# A nanobody against a Bradymonadales Rieske protein

A site built from loops and strands, with oily, polar and charged groups side by side, poses a problem of balance. A binder gains by burying nonpolar surface, but pays for every polar group it strips of water and leaves without a partner. The target here is a Rieske (2Fe-2S) protein from Bradymonadales, and the binder is a nanobody of 116 residues.

Target sequence: MATREELLAQGFEEVCGLDEVGKVLPSRFKVGDRAVLLCMDGERVRAVDEICPHKSRSMAYGVIFDGKIICPHHQYAFDLETGRCDHRSAPVHVYEVVVEEERVWVRP

Starting nanobody: QLQLVESGGGLVQAGGSMRLSCAASGTIINYVVGWHRQAPGKQRELVAKIFRDATYDDDSVKGRFTISRDNTKNTVYLQMNSLKVEDTAVYYCAAIPLSDDGDPYWGQGTQVTVSS

Folding the sequences together gives this model.
């Protein structure tokens, strides 16, 4: 288990409570200078960039399904663990996440 | 083309309550519908969104605003409680279809003014 001090030293930022992470709709938070989408992937918390690599559109209105975030603009599905897409798109950036004492920490 | 009409805005004293409505010209069950707001000189920001029974609320309104919908009326509501002066803005309804490609459909907005 990592302490608050250890997480801060490693560059993590405290973002939200675990209960604020979206199960069907992503939860949007500012982490550093970036907008990050937090998504439940089964029992795990995943964090991805808000901006879809395909034509730089926001995925804030996306839907979480079967370990993927589905971009509403072209229905590209990005794997929440790897960021890889089913289509010929560049992957979305995936952030490291730690959950400690029901708090979600993300490393930008 | 889906059309959205916001209503229910107006003047309210701080601490008061107000309910906004977003009436759609067609069925919205397969849309992610959101409320956004834009205060003078600021960028438009997401306030809340709903898809089916799933909701999301921005931290600035969590616990005070509740998004809901009535599919029989093709209408999405924003119940705003414990209003603050900083909630003053034009409130816009937006809808994105998940089954089709495209940009959000936007309403024209409704003004909410919270006085102290």
């Amino acid at each position: 288990m990592a302490t608050r001090e250890e997480l801060l030293a490693q560059g993590f930022e405290e973002v939200c409570g675990l209960d604020e992470v979206g199960k069907v709709l992503p939860s949007r938070f500012k982490v550093g200078d970036r907008a990050v989408l937090l998504c439940m992937d089964g029992e795990r918390v995943r964090a991805v960039d808000e901006i879809c690599p395909h034509k730089s559109r926001s995925m804030a209105y996306g839907v979480i399904f079967d370990g993927k975030i589905i971009c509403p603009h072209h229905q590209y599905a990005f794997d929440l663990e790897t960021g890889r897409c089913d289509h010929r798109s560049a992957p979305v950036h995936v952030y490291e996440v730690v959950v400690e004492e029901e708090r979600v920490w993300v490393r930008p | 083309q889906l059309q959205l009409v916001e209503s229910g805005g107006g003047l309210v004293q701080a601490g008061g309550s107000m309910r906004l409505s977003c009436a759609a010209s067609g069925t919205i069950i397969n849309y992610v519908v959101g409320w956004h707001r834009q205060a003078p000189g600021k960028q438009r920001e997401l306030v809340a969104k709903i898809f089916r029974d799933a909701t999301y609320d921005d931290d600035s309104v969590k616990g005070r605003f509740t998004i809901s919908r009535d599919n029989t009326k093709n209408t999405v509501y924003l119940q705003m409680n414990s209003l603050k002066v900083e909630d003053t803005a034009v409130y816009y309804c937006a809808a994105i279809p998940l089954s089709d490609d495209g940009d959000p459909y936007w309403g024209q907005g409704t003004q909410v003014t919270v006085s102290s």

All structures and binding effects described here are computed, and none is measured. Numbering runs sequentially along each chain and follows no antibody scheme. Each candidate is made from the best design so far and compared with it. Replacements are always in the binder, whose variable loops are CDR1, CDR2 and CDR3. The starting design has no reliable modelled position on the target, so its contacts are unknown.

## Nonpolar surface across the binding loops

Candidate 1 carries L98F, exchanging a CDR3 leucine with no known partner for an aromatic ring. Against the target, L98F is predicted to make for an essentially unchanged binder, and the starting design stays. F98 rests against target V63 and I70. These nonpolar strand residues are reasonable company for a phenyl ring, but the contact brings no clear advantage in this background.

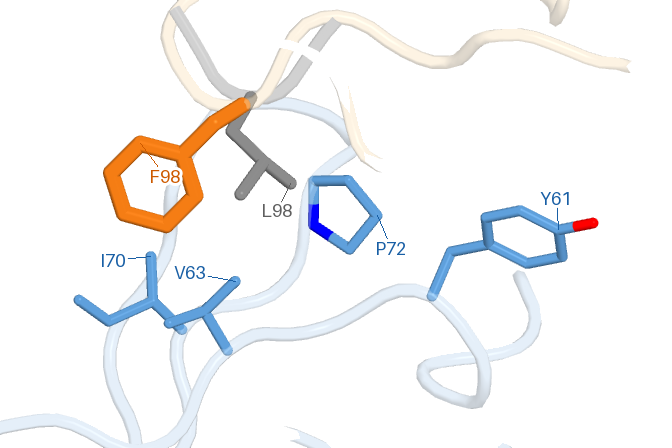
L98F near target Y61, V63, I70 and P72, with the old side chain in gray, the new one in orange and target residues in blue. Here and below, any dashes link polar atoms that lie close in one sampled model; the description keeps to bonds found in a majority of the models.

Candidate 2 carries K49F, which trades a flexible, positive CDR2 side chain for a rigid, neutral one. After K49F, the binder is expected to lose affinity relative to the starting design, so lysine stays. The variant has no dependable placement. Losing an amine that can donate hydrogen bonds may matter, though no contact confirms this.

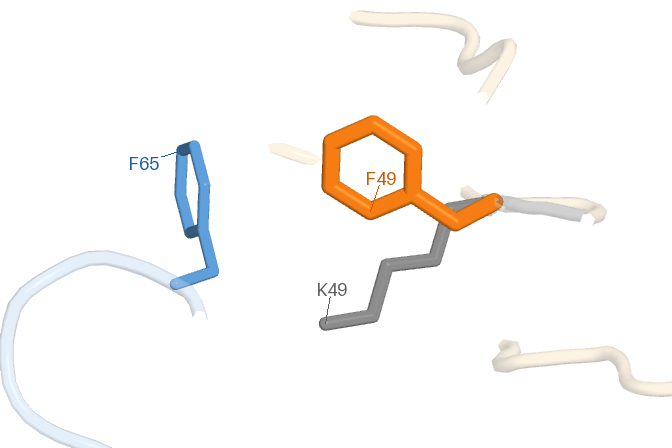
K49F near target F65, with the old binder laid onto the new pose.

Candidate 3 carries V32Y, putting a large phenol in place of a small CDR1 valine. Its predicted target affinity is lower than that of the starting design, and it is set aside. Its position on the target is unresolved, so crowding by the ring is only a possibility.

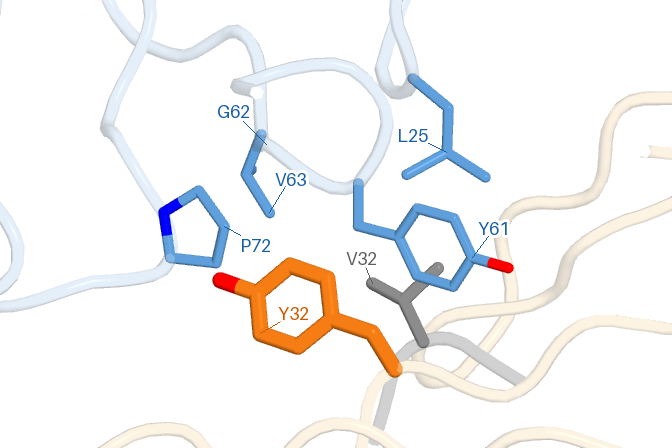
V32Y with target L25, Y61, G62, V63 and P72.

Candidate 4 carries T55V in CDR2, keeping the branched shape of threonine while turning its hydroxyl into a methyl. The replacement is computed to be roughly affinity-neutral and is not kept. Neither version settles convincingly on the target, so the comparison says little about what surrounds this hydroxyl.

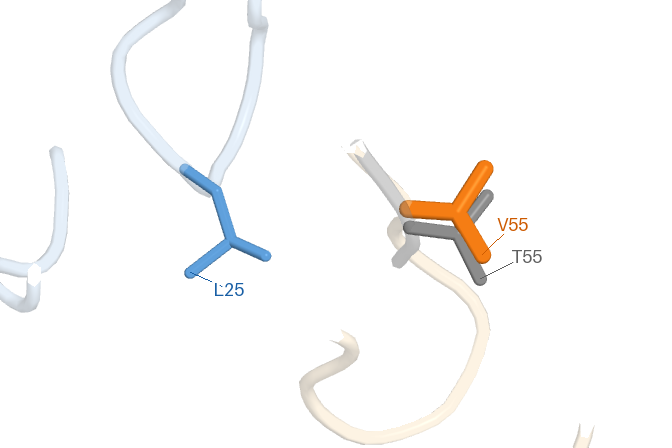
T55V beside target L25.

## The CDR3 aspartates and CDR1

Candidate 5 carries D100S, replacing a CDR3 aspartate of unknown contacts with a small, neutral serine. Against the target, D100S is predicted to make for a worse binder than the starting design, which remains the best design so far. There is no trustworthy geometry to explain the loss.

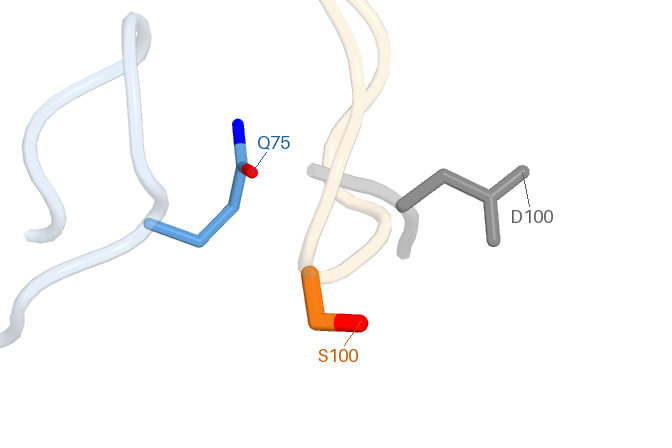
D100S near target Q75, with the old binder laid onto the new pose.

Candidate 6 carries D101E, which keeps the neighbouring negative charge but extends it by one methylene. After D101E, the binder is expected to show less affinity than the starting design, and the replacement is dropped. The binding arrangement stays uncertain. Keeping the charge is apparently not enough to make the two acids equivalent.

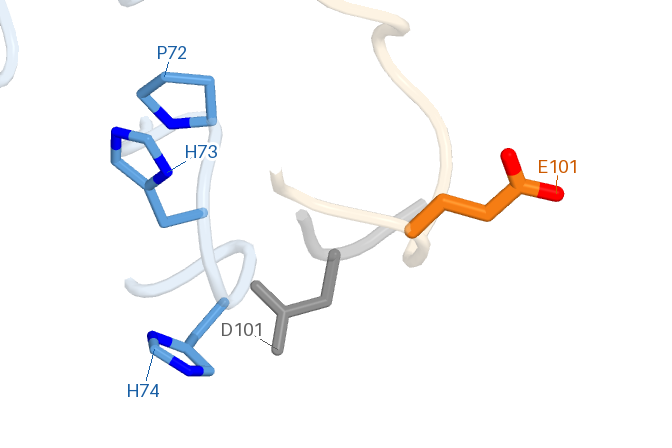
D101E with target P72, H73 and H74.

Candidate 7 carries D100I, offering a branched hydrocarbon in place of the aspartate. Its modelled affinity is lower than that of the starting design, so it is not kept. No contacts can be assigned. In this background a polar and a nonpolar substitute both fall short, for reasons that remain open.

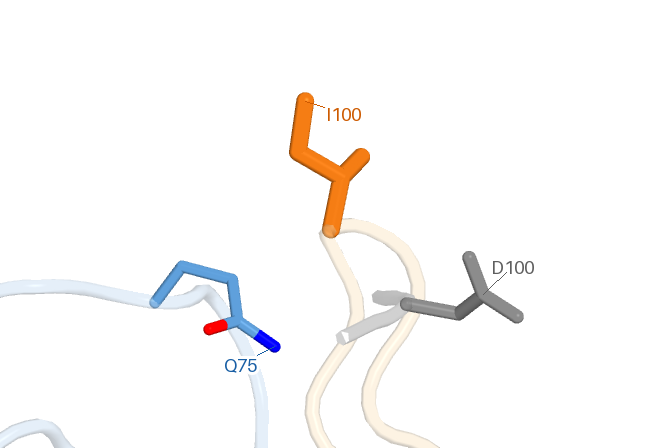
D100I near target Q75, with the old binder superposed on the new pose.

Candidate 8 carries D103I, the same acid-to-hydrocarbon exchange farther along CDR3. The prediction marks it as affinity-reducing relative to the starting design, and aspartate stays. The variant finds no well-defined position. The carboxylate may serve a polar partner or help shape the loop, and isoleucine would be a poor substitute in either role.

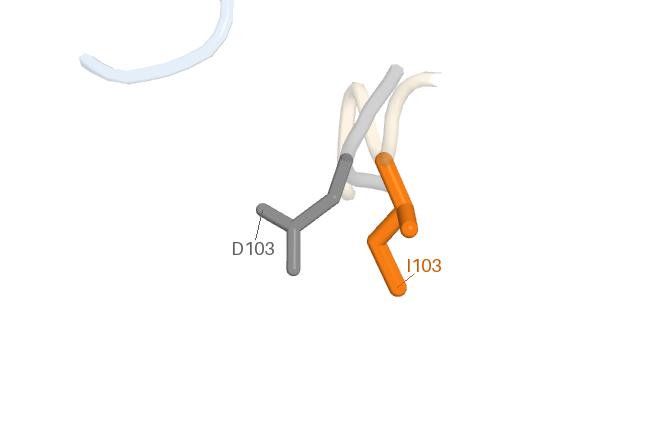
D103I with the old binder laid onto the new pose and no target residue close enough to draw.

Candidate 9 carries D103K, reversing the charge at that position. Against the target, D103K makes for a worse predicted binder than the starting design and is discarded. Its contacts are also unresolved. Since removal and reversal of the charge both fare badly, a preference for an acid at binder position 103 is a reasonable inference.

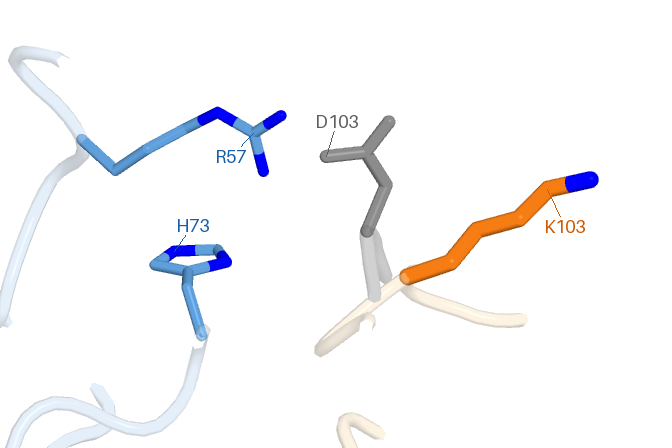
D103K with target R57 and H73.

Candidate 10 combines V32F in CDR1 with G102S in CDR3, where neither original residue has an established contact. After both replacements, the binder is expected to lose affinity relative to the starting design, and neither is carried forward. No reliable complex emerges. Phenylalanine adds bulk and serine restricts a backbone that glycine leaves flexible, but the loss cannot be assigned to either.

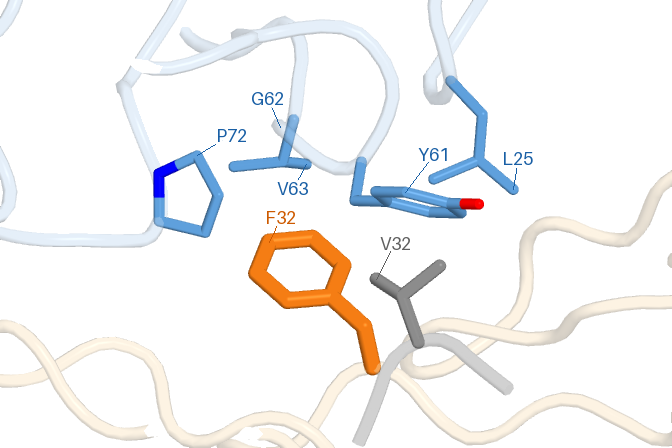
V32F with target L25, Y61, G62, V63 and P72.

Candidate 11 carries D101Q, replacing the CDR3 acid with a longer, neutral amide. Its computed affinity is lower than that of the starting design, so D101 stays. Again there are no dependable contacts to interpret. Glutamate and glutamine share an extra methylene, which tentatively suggests that the shorter side chain suits this loop.

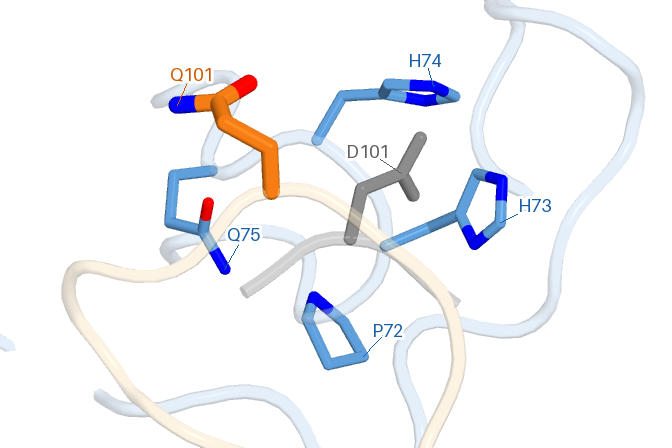
D101Q with target P72, H73, H74 and Q75.

## Side chains of CDR2 and CDR1

Candidate 12 carries Y56D, exchanging a CDR2 tyrosine with no assigned partner for a short acid. The replacement is predicted to be affinity-enhancing relative to the starting design, and this candidate becomes the best design so far.

The binder now has an interpretable position, with D56 lying against target S27 and hydrogen bonding to it. A carboxylate is a good hydrogen-bond acceptor and plausibly suits this polar strand residue better than a bulky ring does. Removal of the tyrosine could also contribute.

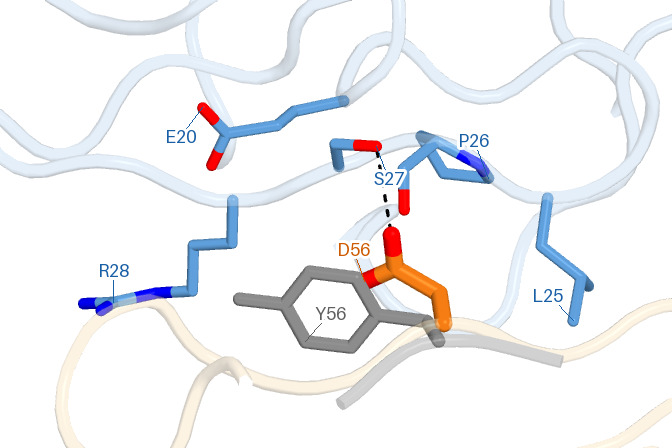
Y56D with target E20, L25, P26, S27 and R28.

Candidate 13 adds V32I to the Y56D design, in which the CDR1 valine sits against target Y61. Against the target, V32I is predicted to make for a far worse binder, and valine stays. The modelled complex loses its definition, although isoleucine is only one carbon larger. Tyrosine and phenylalanine are larger too, so limited room at position 32 would fit all three results, with the caveat that phenylalanine is not tested alone.

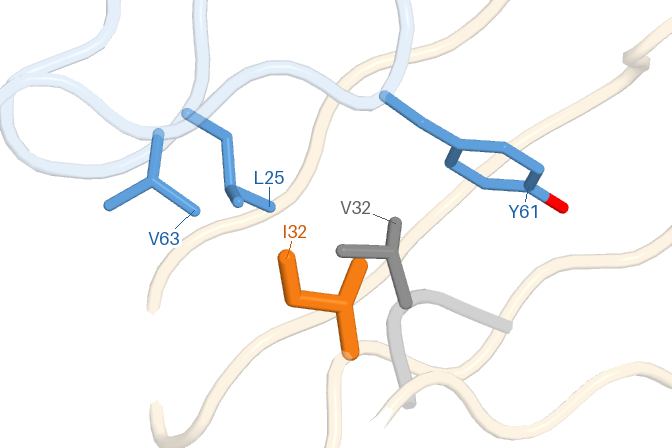
V32I with target L25, Y61 and V63.

Candidate 14 carries G34D, at a CDR1 glycine that only grazes target Y61. After G34D, the binder is expected to show a large loss of affinity relative to the Y56D design, and the replacement is rejected. The variant can no longer be placed reliably. A faint contact need not mean spare room: the absence of a side chain may let the target ring approach, whereas aspartate would add both bulk and a charge that is costly to bury.

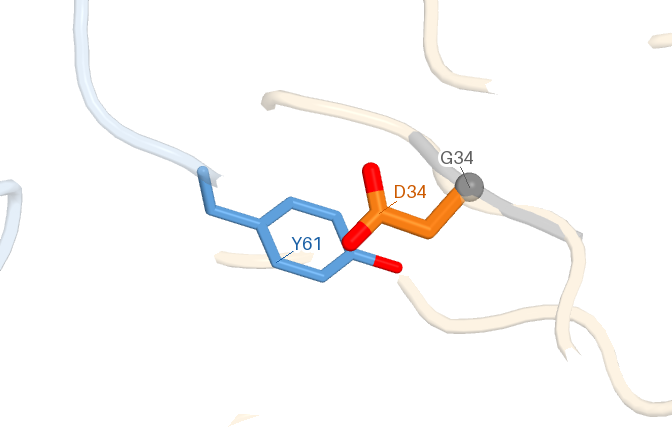
G34D near target Y61, with the variant laid onto the earlier design's pose.

Candidate 15 carries F51K, at a CDR2 phenylalanine that lies against target L25 and V63. Its predicted affinity is far lower than that of the best design so far, so F51 stays. No convincing arrangement remains. The likely reason is that lysine cannot cover these aliphatic side chains as a broad ring does, and they offer nothing to compensate its charge.

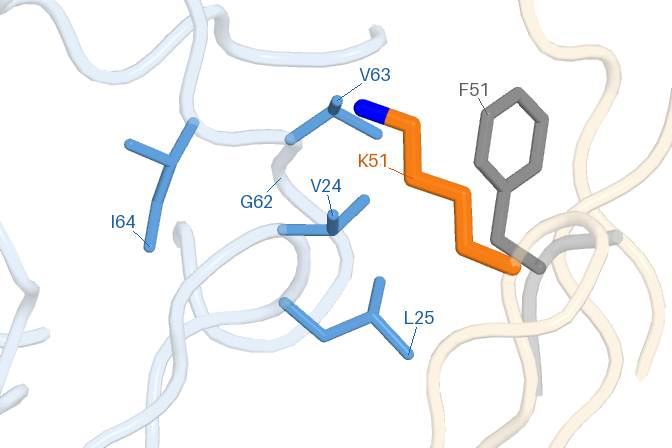
F51K near target V24, L25, G62, V63 and I64, with the variant laid onto the earlier design's pose.

## CDR3 and the target surface from Y61 to Q75

Candidate 16 combines D100S and P104F in CDR3. Beforehand, D100 just brushes target H73 and H74, and P104 has no consistent contact with the target. The pair is computed to be strongly affinity-enhancing relative to the Y56D design, and both replacements join Y56D in the best design so far.

S100 makes a backbone hydrogen bond to target Q75, and F104 settles against target Y61. Burying aromatic surface against that tyrosine is a plausible source of the gain, and removing a proline and a charge may also let the loop rearrange. D100S alone is unfavorable in the starting design, but that background lacks Y56D, so the credit here stays with the pair.

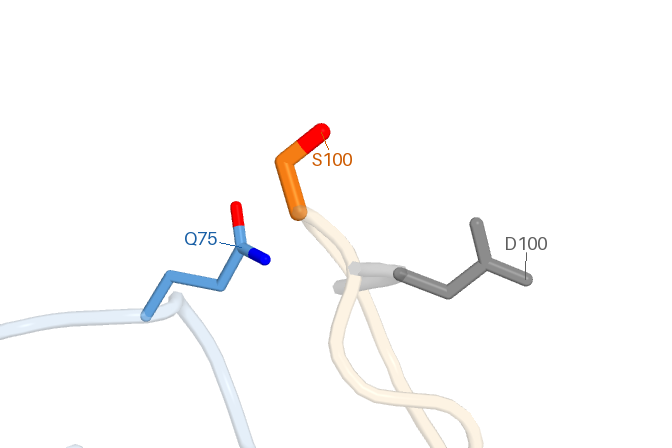
D100S beside target Q75, with the old binder laid onto the new pose.

Candidate 17 returns to L98F. In the current design, L98 contacts target V63 and P72 and forms a backbone hydrogen bond to target Q75. Against the target, L98F is predicted to make for a better binder, and it is added to the best design so far.

F98 keeps those interactions and also reaches target I70, so the larger ring probably covers the nonpolar patch more fully. The same replacement is about neutral in candidate 1. This suggests that the extra packing pays off only when the rest of the interface holds the loop in place.

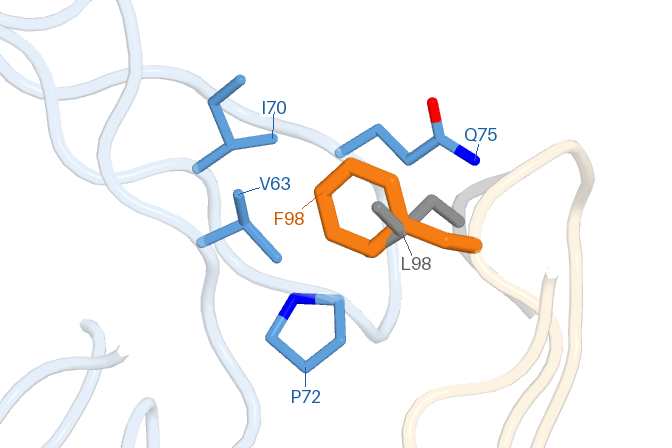
L98F with target V63, I70, P72 and Q75.

## The target loops around V24 and P72

Candidate 18 combines A54E in CDR2 with I96V in CDR3. A54 touches target V24 and L25, while I96 lies against target Y61, P72 and H73. After both replacements, the binder is expected to show about the same affinity as the best design so far, and neither is kept.

E54 rests against target K23, V24 and L25 and hydrogen bonds to their backbone. The shorter V96 keeps target Y61 and P72 but loses H73. Elsewhere, binder V32 gains contact with target L25, and binder F51 with target V24. Binder D56 trades its hydrogen bond to target S27 for simple packing and leaves target L25, while binder D59 is no longer near the like charge of target E20. Gains and losses may cancel, though the separate effects of the replacements are unknown.

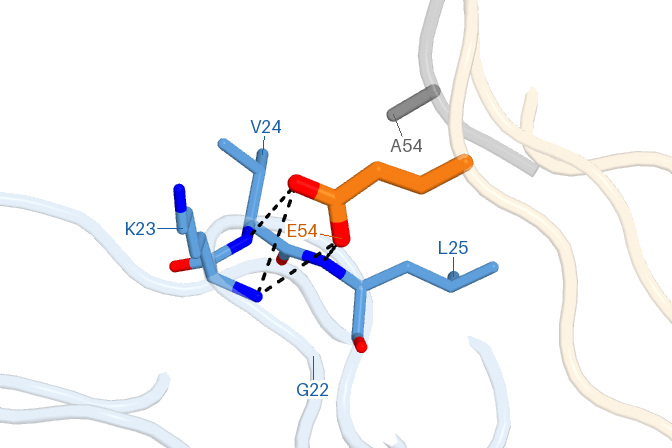
A54E with target G22, K23, V24 and L25.

## The assembled interface

The best design overall is candidate 17, carrying Y56D, L98F, D100S and P104F. It is predicted to bind far better than the starting design, and its interface is modelled with moderate confidence.

Final nanobody: QLQLVESGGGLVQAGGSMRLSCAASGTIINYVVGWHRQAPGKQRELVAKIFRDATDDDDSVKGRFTISRDNTKNTVYLQMNSLKVEDTAVYYCAAIPFSSDGDFYWGQGTQVTVSS

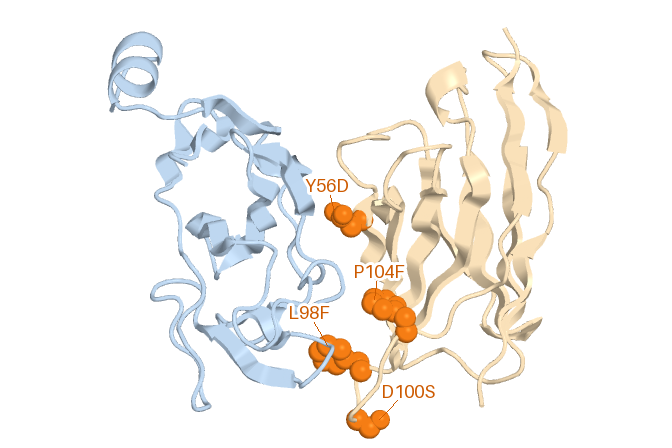
The whole final complex, with the target in pale blue, the binder in pale orange and the side chains that differ from the start as orange spheres.

The predictions favor a binder that closely surrounds target Y61. Binder V32, I96 and F104 pack against it, together with framework residues H36 and L46, while H36 and the backbone of G34 supply hydrogen bonds. F104, favored in combination with serine at 100, also touches target H73. On the nearby nonpolar surface, aromatic rings are favored: binder F51 covers target L25 and V63, and binder F98 covers target V63, I70 and P72.

Around this core, the models favor matched polar groups. Binder D56 hydrogen bonds to target S27, and binder K49 to the backbone of target P26 and A60. Binder D58 and D103 form salt bridges with target R28 and R57, respectively. Binder D59 touches target F29 but sits near target E20, a possible repulsion that no candidate tests directly.

The predictions argue against enlarging binder V32, putting an acid at 34 or a lysine at 51, exchanging K49 for a ring, lengthening D101 or removing the acid at 103. They favor small residues at 32 and 34, phenylalanines at 51, 98 and 104, and short acids at 56 and 103, where the target offers polar partners.